Interviewer: The binder covers a patch of helix, strand and loops on a universal stress protein from Pelotomaculum sp. PtaB.Bin104.

The target sequence is: MYDKILVAFDNGNQSQKALDNAIKLARSLKSKISIVTSFNISDYTLSFGEVAVRKEIEDQTRSHIEEILKSAAEKVAQEGIEVNTEILYGTPGEAIAQYAKDKNVNLIVIGSNNRNAIGRMFLGSVSNYVVHHAQRPVLVIRE

The starting nanobody, numbered sequentially, is: QVQLVESGGGLVQPGRSLRLSCAASGYIFNFAYMAWYRQAPGKQRELVASIVGGNFTKYADSVKGRFTISRDNGKNTVYLQMNSLKPEDTAVYYCNVAGRSYWGQGTQVTVSS

Predicted structure:
């Protein structure tokens, strides 16, 4: 039923819990896992005029994220689960929803992100977008 | 021109804590990559911790579990919380952005036995 599970991963506590839950599901369902992160470099404004400096920052950023995704993938692979990783560019919620459609993902597993100032759990902008716009089942991991 | 200003170093007893700060100035910048390095006398400069974005963090094995890197995007500042300090942590600590391109002047951390 859920042959392909997508985990939206940002290295935060909620996304770590989302990955742990996806591993449990994939073991029971004999599913594959795709671990994806979305990183929008435009959120980090660069004022340098030199292309080489911008490329250096982009390359370091990519390499750093790739190492963290590799470590997450190794955790999945240690459980005997087929896994791949991908860095998605652009607006995070849109990129995740489009990737799930393009790869025929059966289930999206994502964290709820944060609590408001009075401690109530709420969906962050990324998970809220995915819940409302992804045309795939979505499992939101709370707490 | 970008300037990096480290602060928060000092002399402390083993087991105590320090918090280092690195503020970027010159332009209003947010850097995707920021890192702390250290250099002990007679040794090469080594990576202590790095952060990409808000939470993609890495640590040297020797500090993992004791040190925490974080950033405040609103202040263009990166922090290094150093708990359970050891004499081996004695070094000049440097802030770095953009790999080889920008370094601060360093702040001395001395952990006396």
């Amino acid at each position: 039923m859920y042959d392909k599970i997508l985990v939206a991963f940002d290295n935060g506590n909620q996304s770590q819990k989302a990955l742990d839950n996806a591993i449990k599901l994939a073991r029971s369902l004999k599913s594959k896992i795709s671990i994806v992160t979305s990183f929008n470099i435009s959120d980090y404004t660069l004022s340098f005029g030199e292309v080489a400096v911008r490329k250096e920052i982009e390359d370091q950023t990519r390499s750093h994220i790739e190492e963290i995704l590799k470590s997450a993938a190794e955790k999945v692979a240690q459980e005997g689960i087929e896994v791949n990783t991908e860095i998605l560019y652009g607006t995070p919620g849109e990129a995740i929803a489009q990737y799930a459609k393009d790869k025929n993902v059966n289930l999206i597993v994502i964290g709820s992100n944060n609590r408001n100032a009075i401690g109530r759990m709420f969906l962050g902008s990324v998970s809220n977008y995915v819940v409302h716009h992804a045309q795939r089942p979505v499992l939101v991991i709370r707490e | 021109q970008v300037q990096l200003v480290e602060s928060g170093g000092g002399l402390v007893q083993p087991g105590r804590s320090l918090r280092l700060s690195c503020a970027a100035s010159g332009y209003i910048f947010n850097f995707a990559y920021m890192a702390w390095y250290r250099q002990a006398p007679g040794k090469q400069r080594e990576l202590v911790a790095s952060i990409v974005g808000g939470n993609f963090t890495k640590y040297a094995d020797s500090v993992k579990g004791r040190f925490t890197i974080s950033r405040d995007n609103g202040k263009n500042t990166v922090y290094l919380q150093m708990n359970s300090l050891k004499p081996e942590d004695t070094a000049v600590y440097y802030c770095n952005v953009a790999g080889r391109s920008y370094w601060g002047q360093g702040t001395q951390v001395t952990v006396s036995s």

How do they meet?

Designer: CDR1 lies against the target's Tyr44 to Phe48 loop, CDR2 reaches Asp10, Asn11 and helical His64, and CDR3 meets Glu56 and Ile57. Every structure and outcome here is computed, with nothing measured in a lab. Each round alters the incumbent, the best design so far.

Interviewer: Is predicted binding weaker or stronger with Y27W and I28F?

Designer: Much weaker. Both CDR1 residues originally just graze target Ser47, and the variant has no reliable pose. Larger rings may crowd that loop.

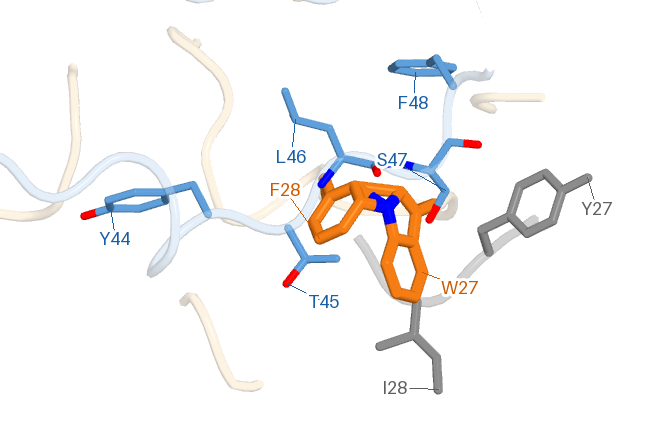
Y27W and I28F near target Ser47 and Phe48, with old side chains gray, new ones orange and target residues blue. Only one of the repeated predictions is pictured each time, with dashes for its possible hydrogen bonds; the description keeps to bonds found in a majority of the models.

Interviewer: Are V52F, G99Q and S101G harmful or helpful?

Designer: Very harmful, the prediction says. CDR2's Val52 nestles among target Phe39, Thr61, His64 and Ile65, where a ring may not fit. In CDR3, glycine cannot keep Ser101's side-chain bond to target Glu56. With no dependable pose, blame stays shared.

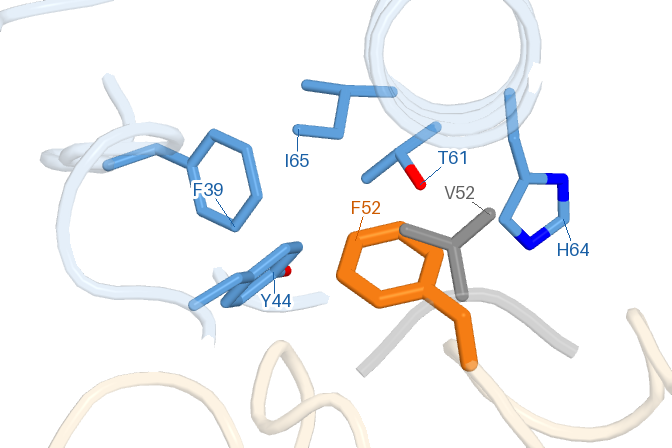
V52F among target Phe39, Thr61, His64 and Ile65.

Interviewer: If the binder carries Y27W, A98E and S101D, does predicted binding strengthen?

Designer: No, it weakens sharply, and the placement becomes uncertain. In CDR3, Ala98 rests on target Ile57 and Ser101 bonds to target Glu56. Two new acids could repel that glutamate, though Trp27 is also a suspect.

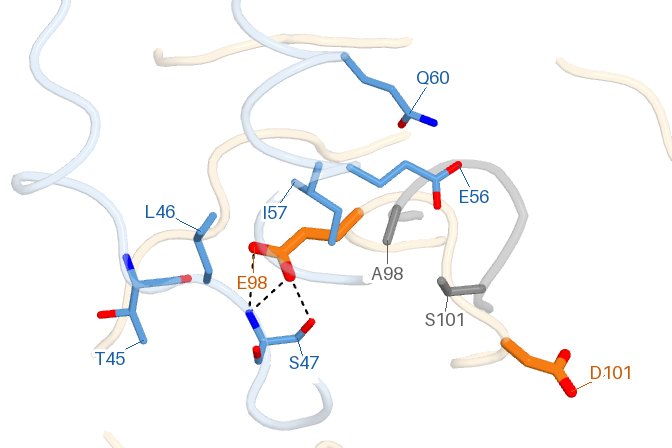
A98E and S101D near target Glu56 and Ile57.

Interviewer: Do N30R, V52S and G99Q reduce predicted binding?

Designer: Yes, greatly, leaving no convincing complex. CDR1's Asn30 lies against target Tyr44, while Gly99 only skims target Glu56 and Gln60. Small, polar serine may fill Val52's niche poorly, but nothing isolates that effect.

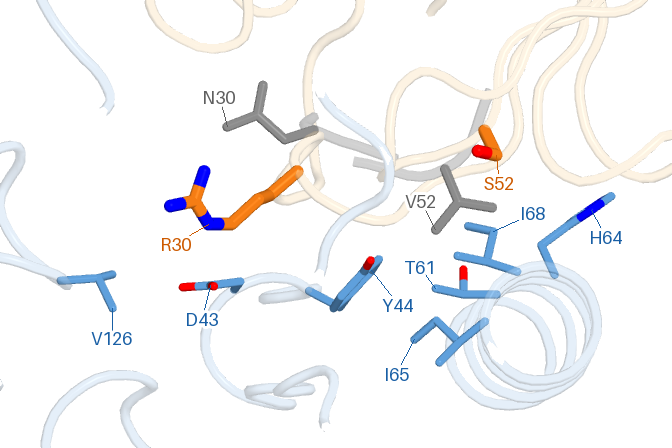
V52S and N30R near target Asp43, Tyr44, His64 and Ile65.

Interviewer: Weaker or stronger with F31Y and V97I?

Designer: Stronger, as modelled, and this becomes the incumbent. In CDR1, Tyr31 settles against target Tyr44, which phenylalanine only brushed. In CDR3, the longer Ile97 reaches target Phe48, where valine had no steady partner. Binder Tyr27 also gains Phe48, although Phe29 loses target Ser47. Closer packing plausibly explains the gain.

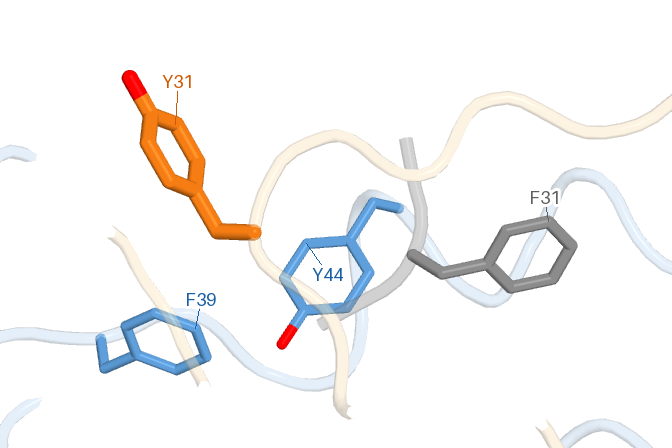
F31Y beside target Phe39 and Tyr44.

Interviewer: Do I28T, N55S and G99S harm or help the complex?

Designer: They are predicted to help, and all are carried forward. Thr28 now grazes target Tyr44. CDR2's Ser55 hydrogen-bonds to target Asp10's backbone and keeps the link to Asn11, with less packing than asparagine. Position 99 trades a backbone bond to target Gln60 for backbone and side-chain bonds to Glu56, while Ser101 lets go. Small hydroxyl residues seem to suit these polar edges.

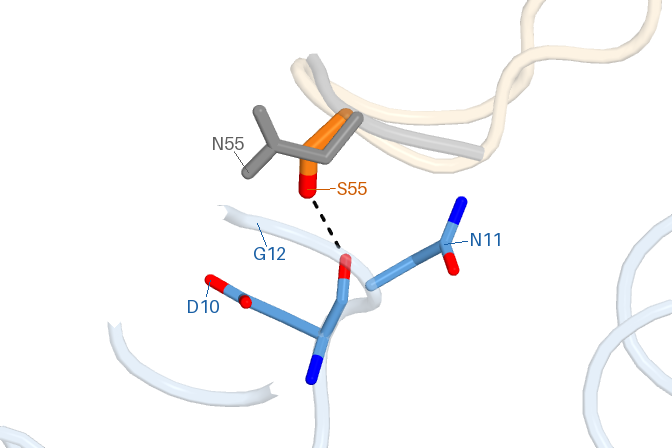
N55S beside target Asp10, Asn11 and Gly12.

Interviewer: Would G53V, S55H and A98Y strengthen binding?

Designer: No, it is expected to drop steeply, and no trustworthy pose emerges. All three enlarge small residues: CDR2's Gly53 near target Phe39, Ser55 at target Asp10, and Ala98 against target Ile57. Crowding is a reasonable guess.

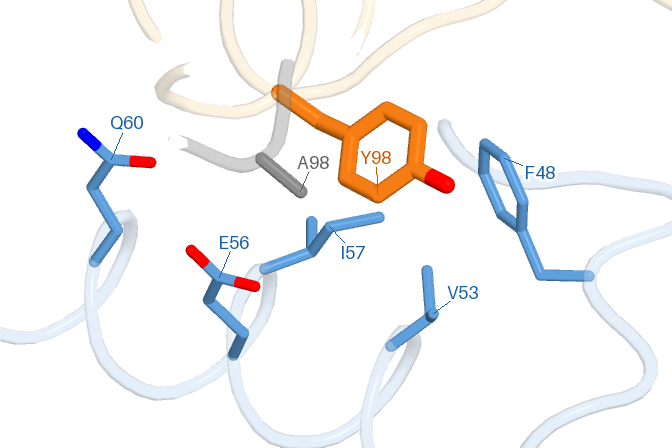
A98Y near target Glu56, Ile57 and Gln60.

Interviewer: Do Y33L, V52I and F56Q cut predicted binding?

Designer: Yes, heavily, with no settled pose. CDR1's Tyr33 covers target Gln60, Thr61 and His64, while CDR2's Phe56 covers Asp10, Asn11, Thr37, Ile65 and Ile68. Removing both rings probably sacrifices broad packing, so Ile52 cannot be judged separately.

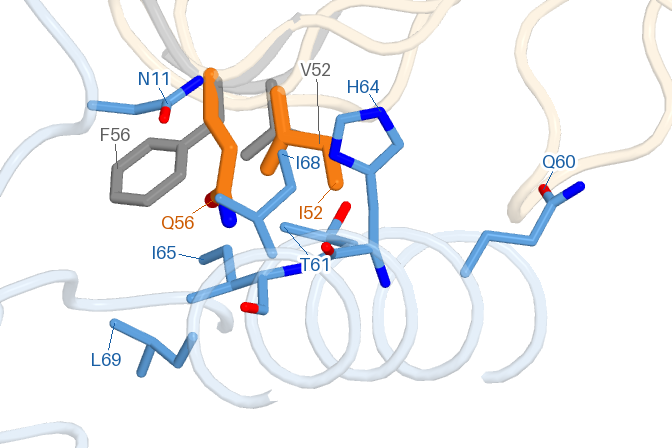
F56Q and V52I near target His64, Ile65 and Ile68.

Interviewer: Is the binder weaker or stronger with A32F and T57L?

Designer: Far weaker in the prediction, which cannot place it reliably. CDR1's Ala32 lightly touches target Tyr44, Ile57 and Thr61, and CDR2's Thr57 skims Asn11, His64 and Ile68. Light contact need not mean room for a larger side chain.

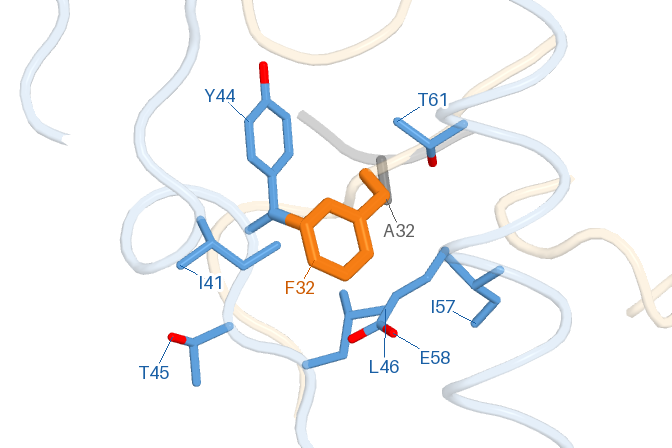
A32F among target Tyr44, Ile57 and Thr61.

Interviewer: Are N30I, S50Y and F56Y harmful or helpful?

Designer: Severely harmful, as computed, and the pose is unresolved. Asn30's contact with target Tyr44 is altered, and a bulky ring replaces CDR2's Ser50, which hydrogen-bonds to target His64. Tyr56 may also bring a hydroxyl too near the target's greasy Ile65 and Ile68.

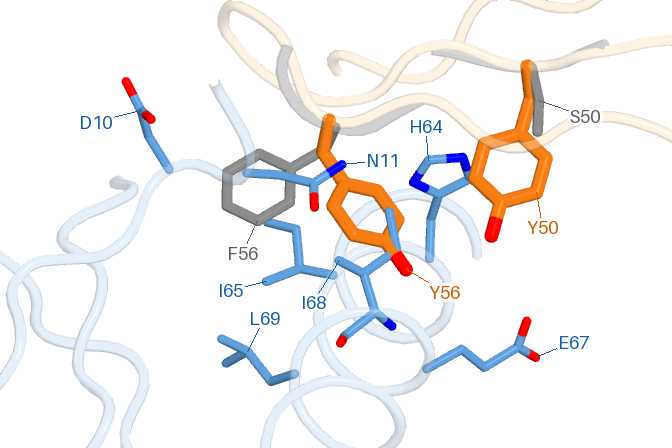
F56Y and S50Y near target His64, Ile65 and Ile68.

Interviewer: With T28H, Y31F and S55T, does predicted binding get stronger?

Designer: No, it weakens. His28 loses threonine's slight touch on target Tyr44. Phe31 still contacts target Phe39 and Tyr44, and Thr55 keeps serine's bonds while adding target Gly12. The contacts don't really explain the decline.

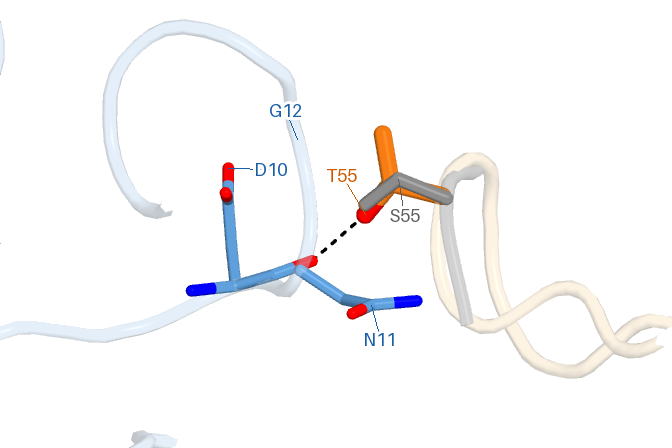
S55T beside target Asp10, Asn11 and Gly12.

Interviewer: Do Y27F, S50N and G53T reduce binding?

Designer: Yes, the predicted loss is large, with no credible pose. Position 27 keeps the ring that meets target Phe48 but loses its hydroxyl. Asparagine might misalign Ser50's bond to target His64, and threonine might crowd Gly53's spot by target Phe39.

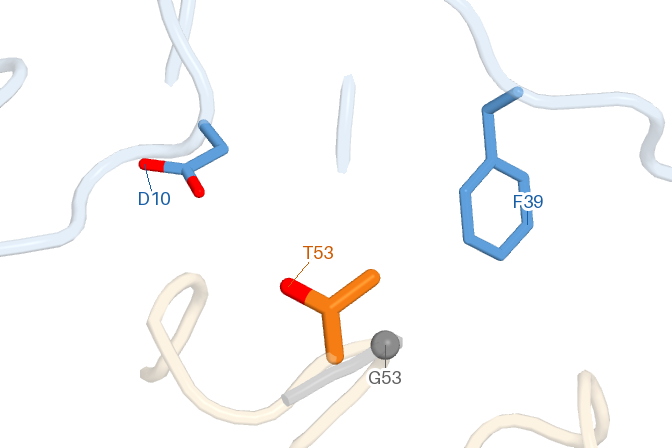
G53T near target Asp10 and Phe39.

Interviewer: Weaker or stronger with Y31A and V52L?

Designer: Predicted to be much weaker, without a clear placement. Alanine removes the ring lying against target Phe39 and Tyr44, and leucine reshapes the neighbouring contact with Phe39 and the helix. Every Val52 replacement so far accompanies a large loss, suggesting a tight fit, though none comes alone.

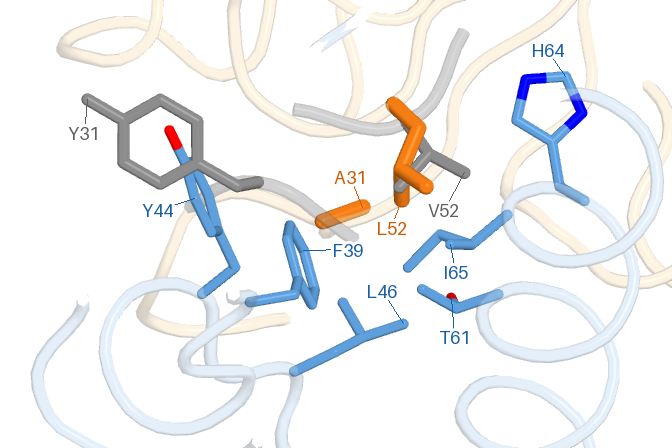
V52L and Y31A near target Phe39, Tyr44 and His64.

Interviewer: Do Y31N, I97V and R100K harm or help?

Designer: Neither; the prediction is roughly neutral, so the incumbent stays. Asn31 trades aromatic packing for a hydrogen bond to target Asp43, and Val97 rests on target Ile57. CDR3's Lys100 replaces arginine's salt bridge to target Glu56 with a backbone bond, while binder Ala98 and Ser101 gain contact there. The gains may offset the losses.

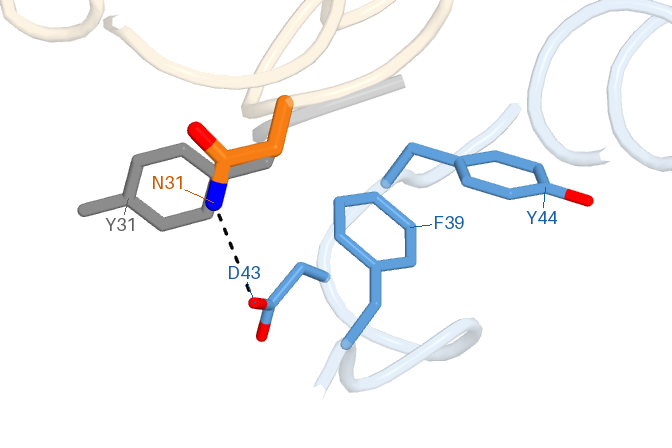
Y31N near target Phe39, Asp43 and Tyr44.

Interviewer: If the binder has Y27L and Y31F, is binding expected to strengthen?

Designer: No, it falls substantially. Leu27 still meets target Phe48, but Phe31 moves from target Phe39 and Tyr44 to Leu46, and binder Tyr33 loses its hold on target Thr61. CDR1 appears to shift, and new contacts from Ala32 and Ser101 apparently don't compensate.

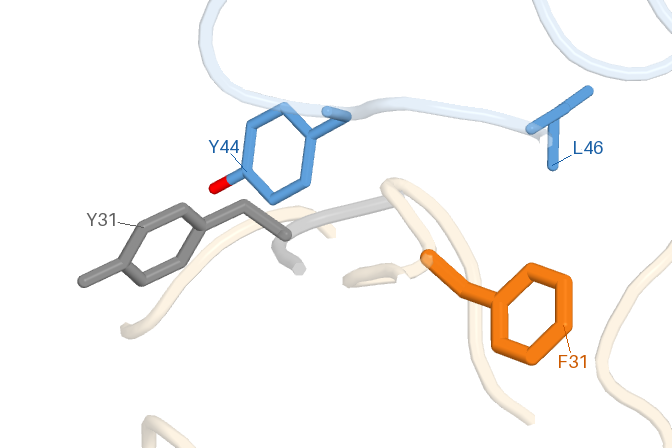
Y31F near target Tyr44 and Leu46.

Interviewer: Do T28S, S99Y and R100P lower predicted binding?

Designer: Yes, drastically, and no firm pose remains. Thr28 only grazes the target, but Ser99 hydrogen-bonds to its Glu56 and Arg100 forms a salt bridge there. Tyrosine adds bulk, while proline removes the charge and restricts the backbone, probably disrupting that grip.

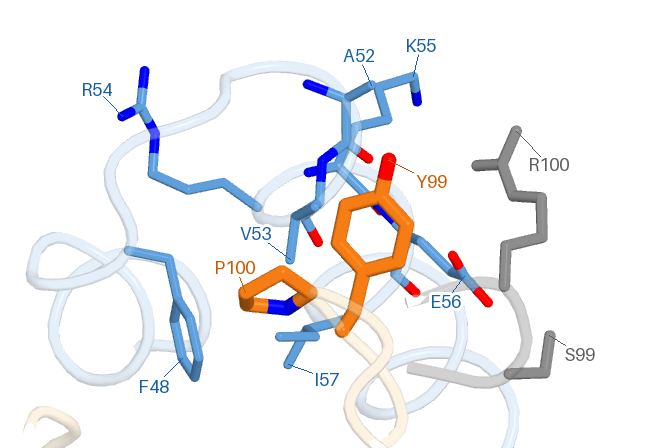
S99Y and R100P near target Val53, Glu56 and Ile57.

Interviewer: Weaker or stronger with Y33F and Y102E?

Designer: Far weaker, by prediction. Phe33 keeps tyrosine's contacts, but CDR3's Glu102 abandons target Phe48 and Val53, a nonpolar patch ill suited to charge. Binder Val52 also loses target Phe39, and Ser99 loses a bond to Glu56. Suspicion falls on the glutamate, without proof.

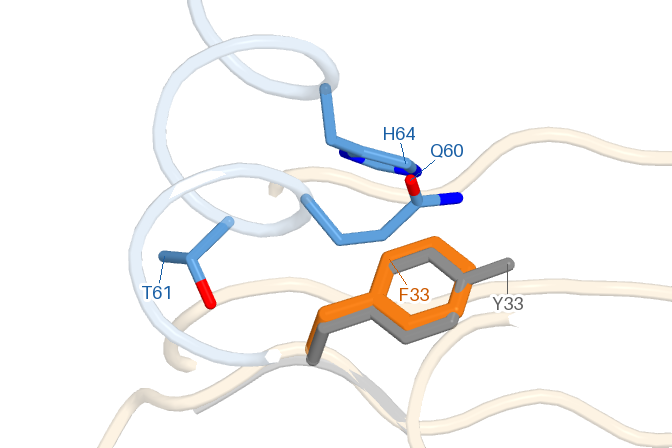
Y33F against target Gln60, Thr61 and His64.

Interviewer: Are N30R, A98G and Y102L harmful or helpful?

Designer: Helpful, as modelled, giving a new incumbent. Arg30 keeps target Tyr44 and adds a salt bridge to Asp43. Gly98 and Leu102 touch the target less than their predecessors, yet binder Gly26 bonds to target Ser47, Tyr33 bonds to Gln60, and Ile97 meets Ile57. Tyr31 loses target Tyr44, and Ser99 its backbone bond. Charge pairing and a less bulky CDR3 may both contribute, and N30R's earlier poor showing may reflect its companion swaps.

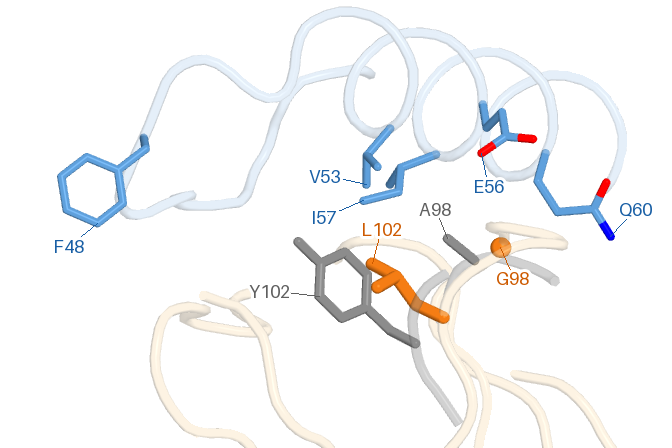
A98G and Y102L near target Phe48, Val53 and Ile57.

Interviewer: Which design is best overall?

Designer: That one, carrying I28T, N30R, F31Y, N55S, V97I, A98G, G99S and Y102L. It has a confident modelled interface and is predicted to bind far better than the start.

Its sequence is: QVQLVESGGGLVQPGRSLRLSCAASGYTFRYAYMAWYRQAPGKQRELVASIVGGSFTKYADSVKGRFTISRDNGKNTVYLQMNSLKPEDTAVYYCNIGSRSLWGQGTQVTVSS

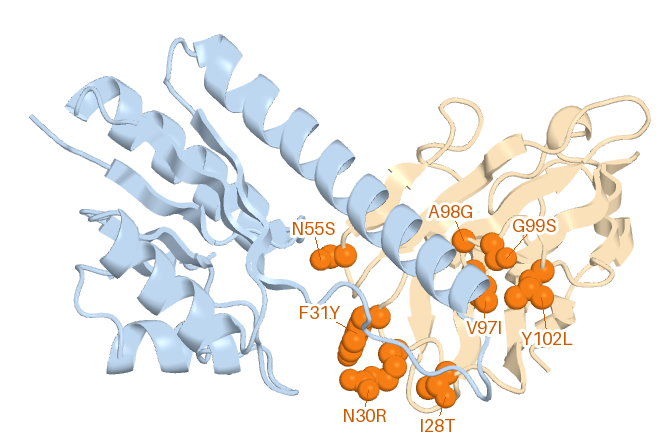
The final complex, with the target pale blue, the binder pale orange and side chains that differ from the start as orange spheres.

Interviewer: What does this target want from a binder?

Designer: The predictions favor a nonpolar centre with polar edges, although grouped swaps leave individual preferences tentative. On the binder, that means compact Val52 against target Phe39 and the helix, flanked by aromatic Tyr33 and Phe56, with Ile97 on target Ile57. Small hydroxyl residues suit positions 50, 55 and 99, bonding to target His64, Asp10 and Glu56 respectively. Positive Arg30 and Lys58 pair with target Asp43 and Glu67. CDR1 follows the target's Asp43 to Ser47 loop through backbone bonds, with Tyr27 and Tyr31 adding packing.

The predictions disfavor bulk at binder positions 32, 50, 53 and 98, acids in CDR3, replacing Val52, and stripping the rings from 33 and 56.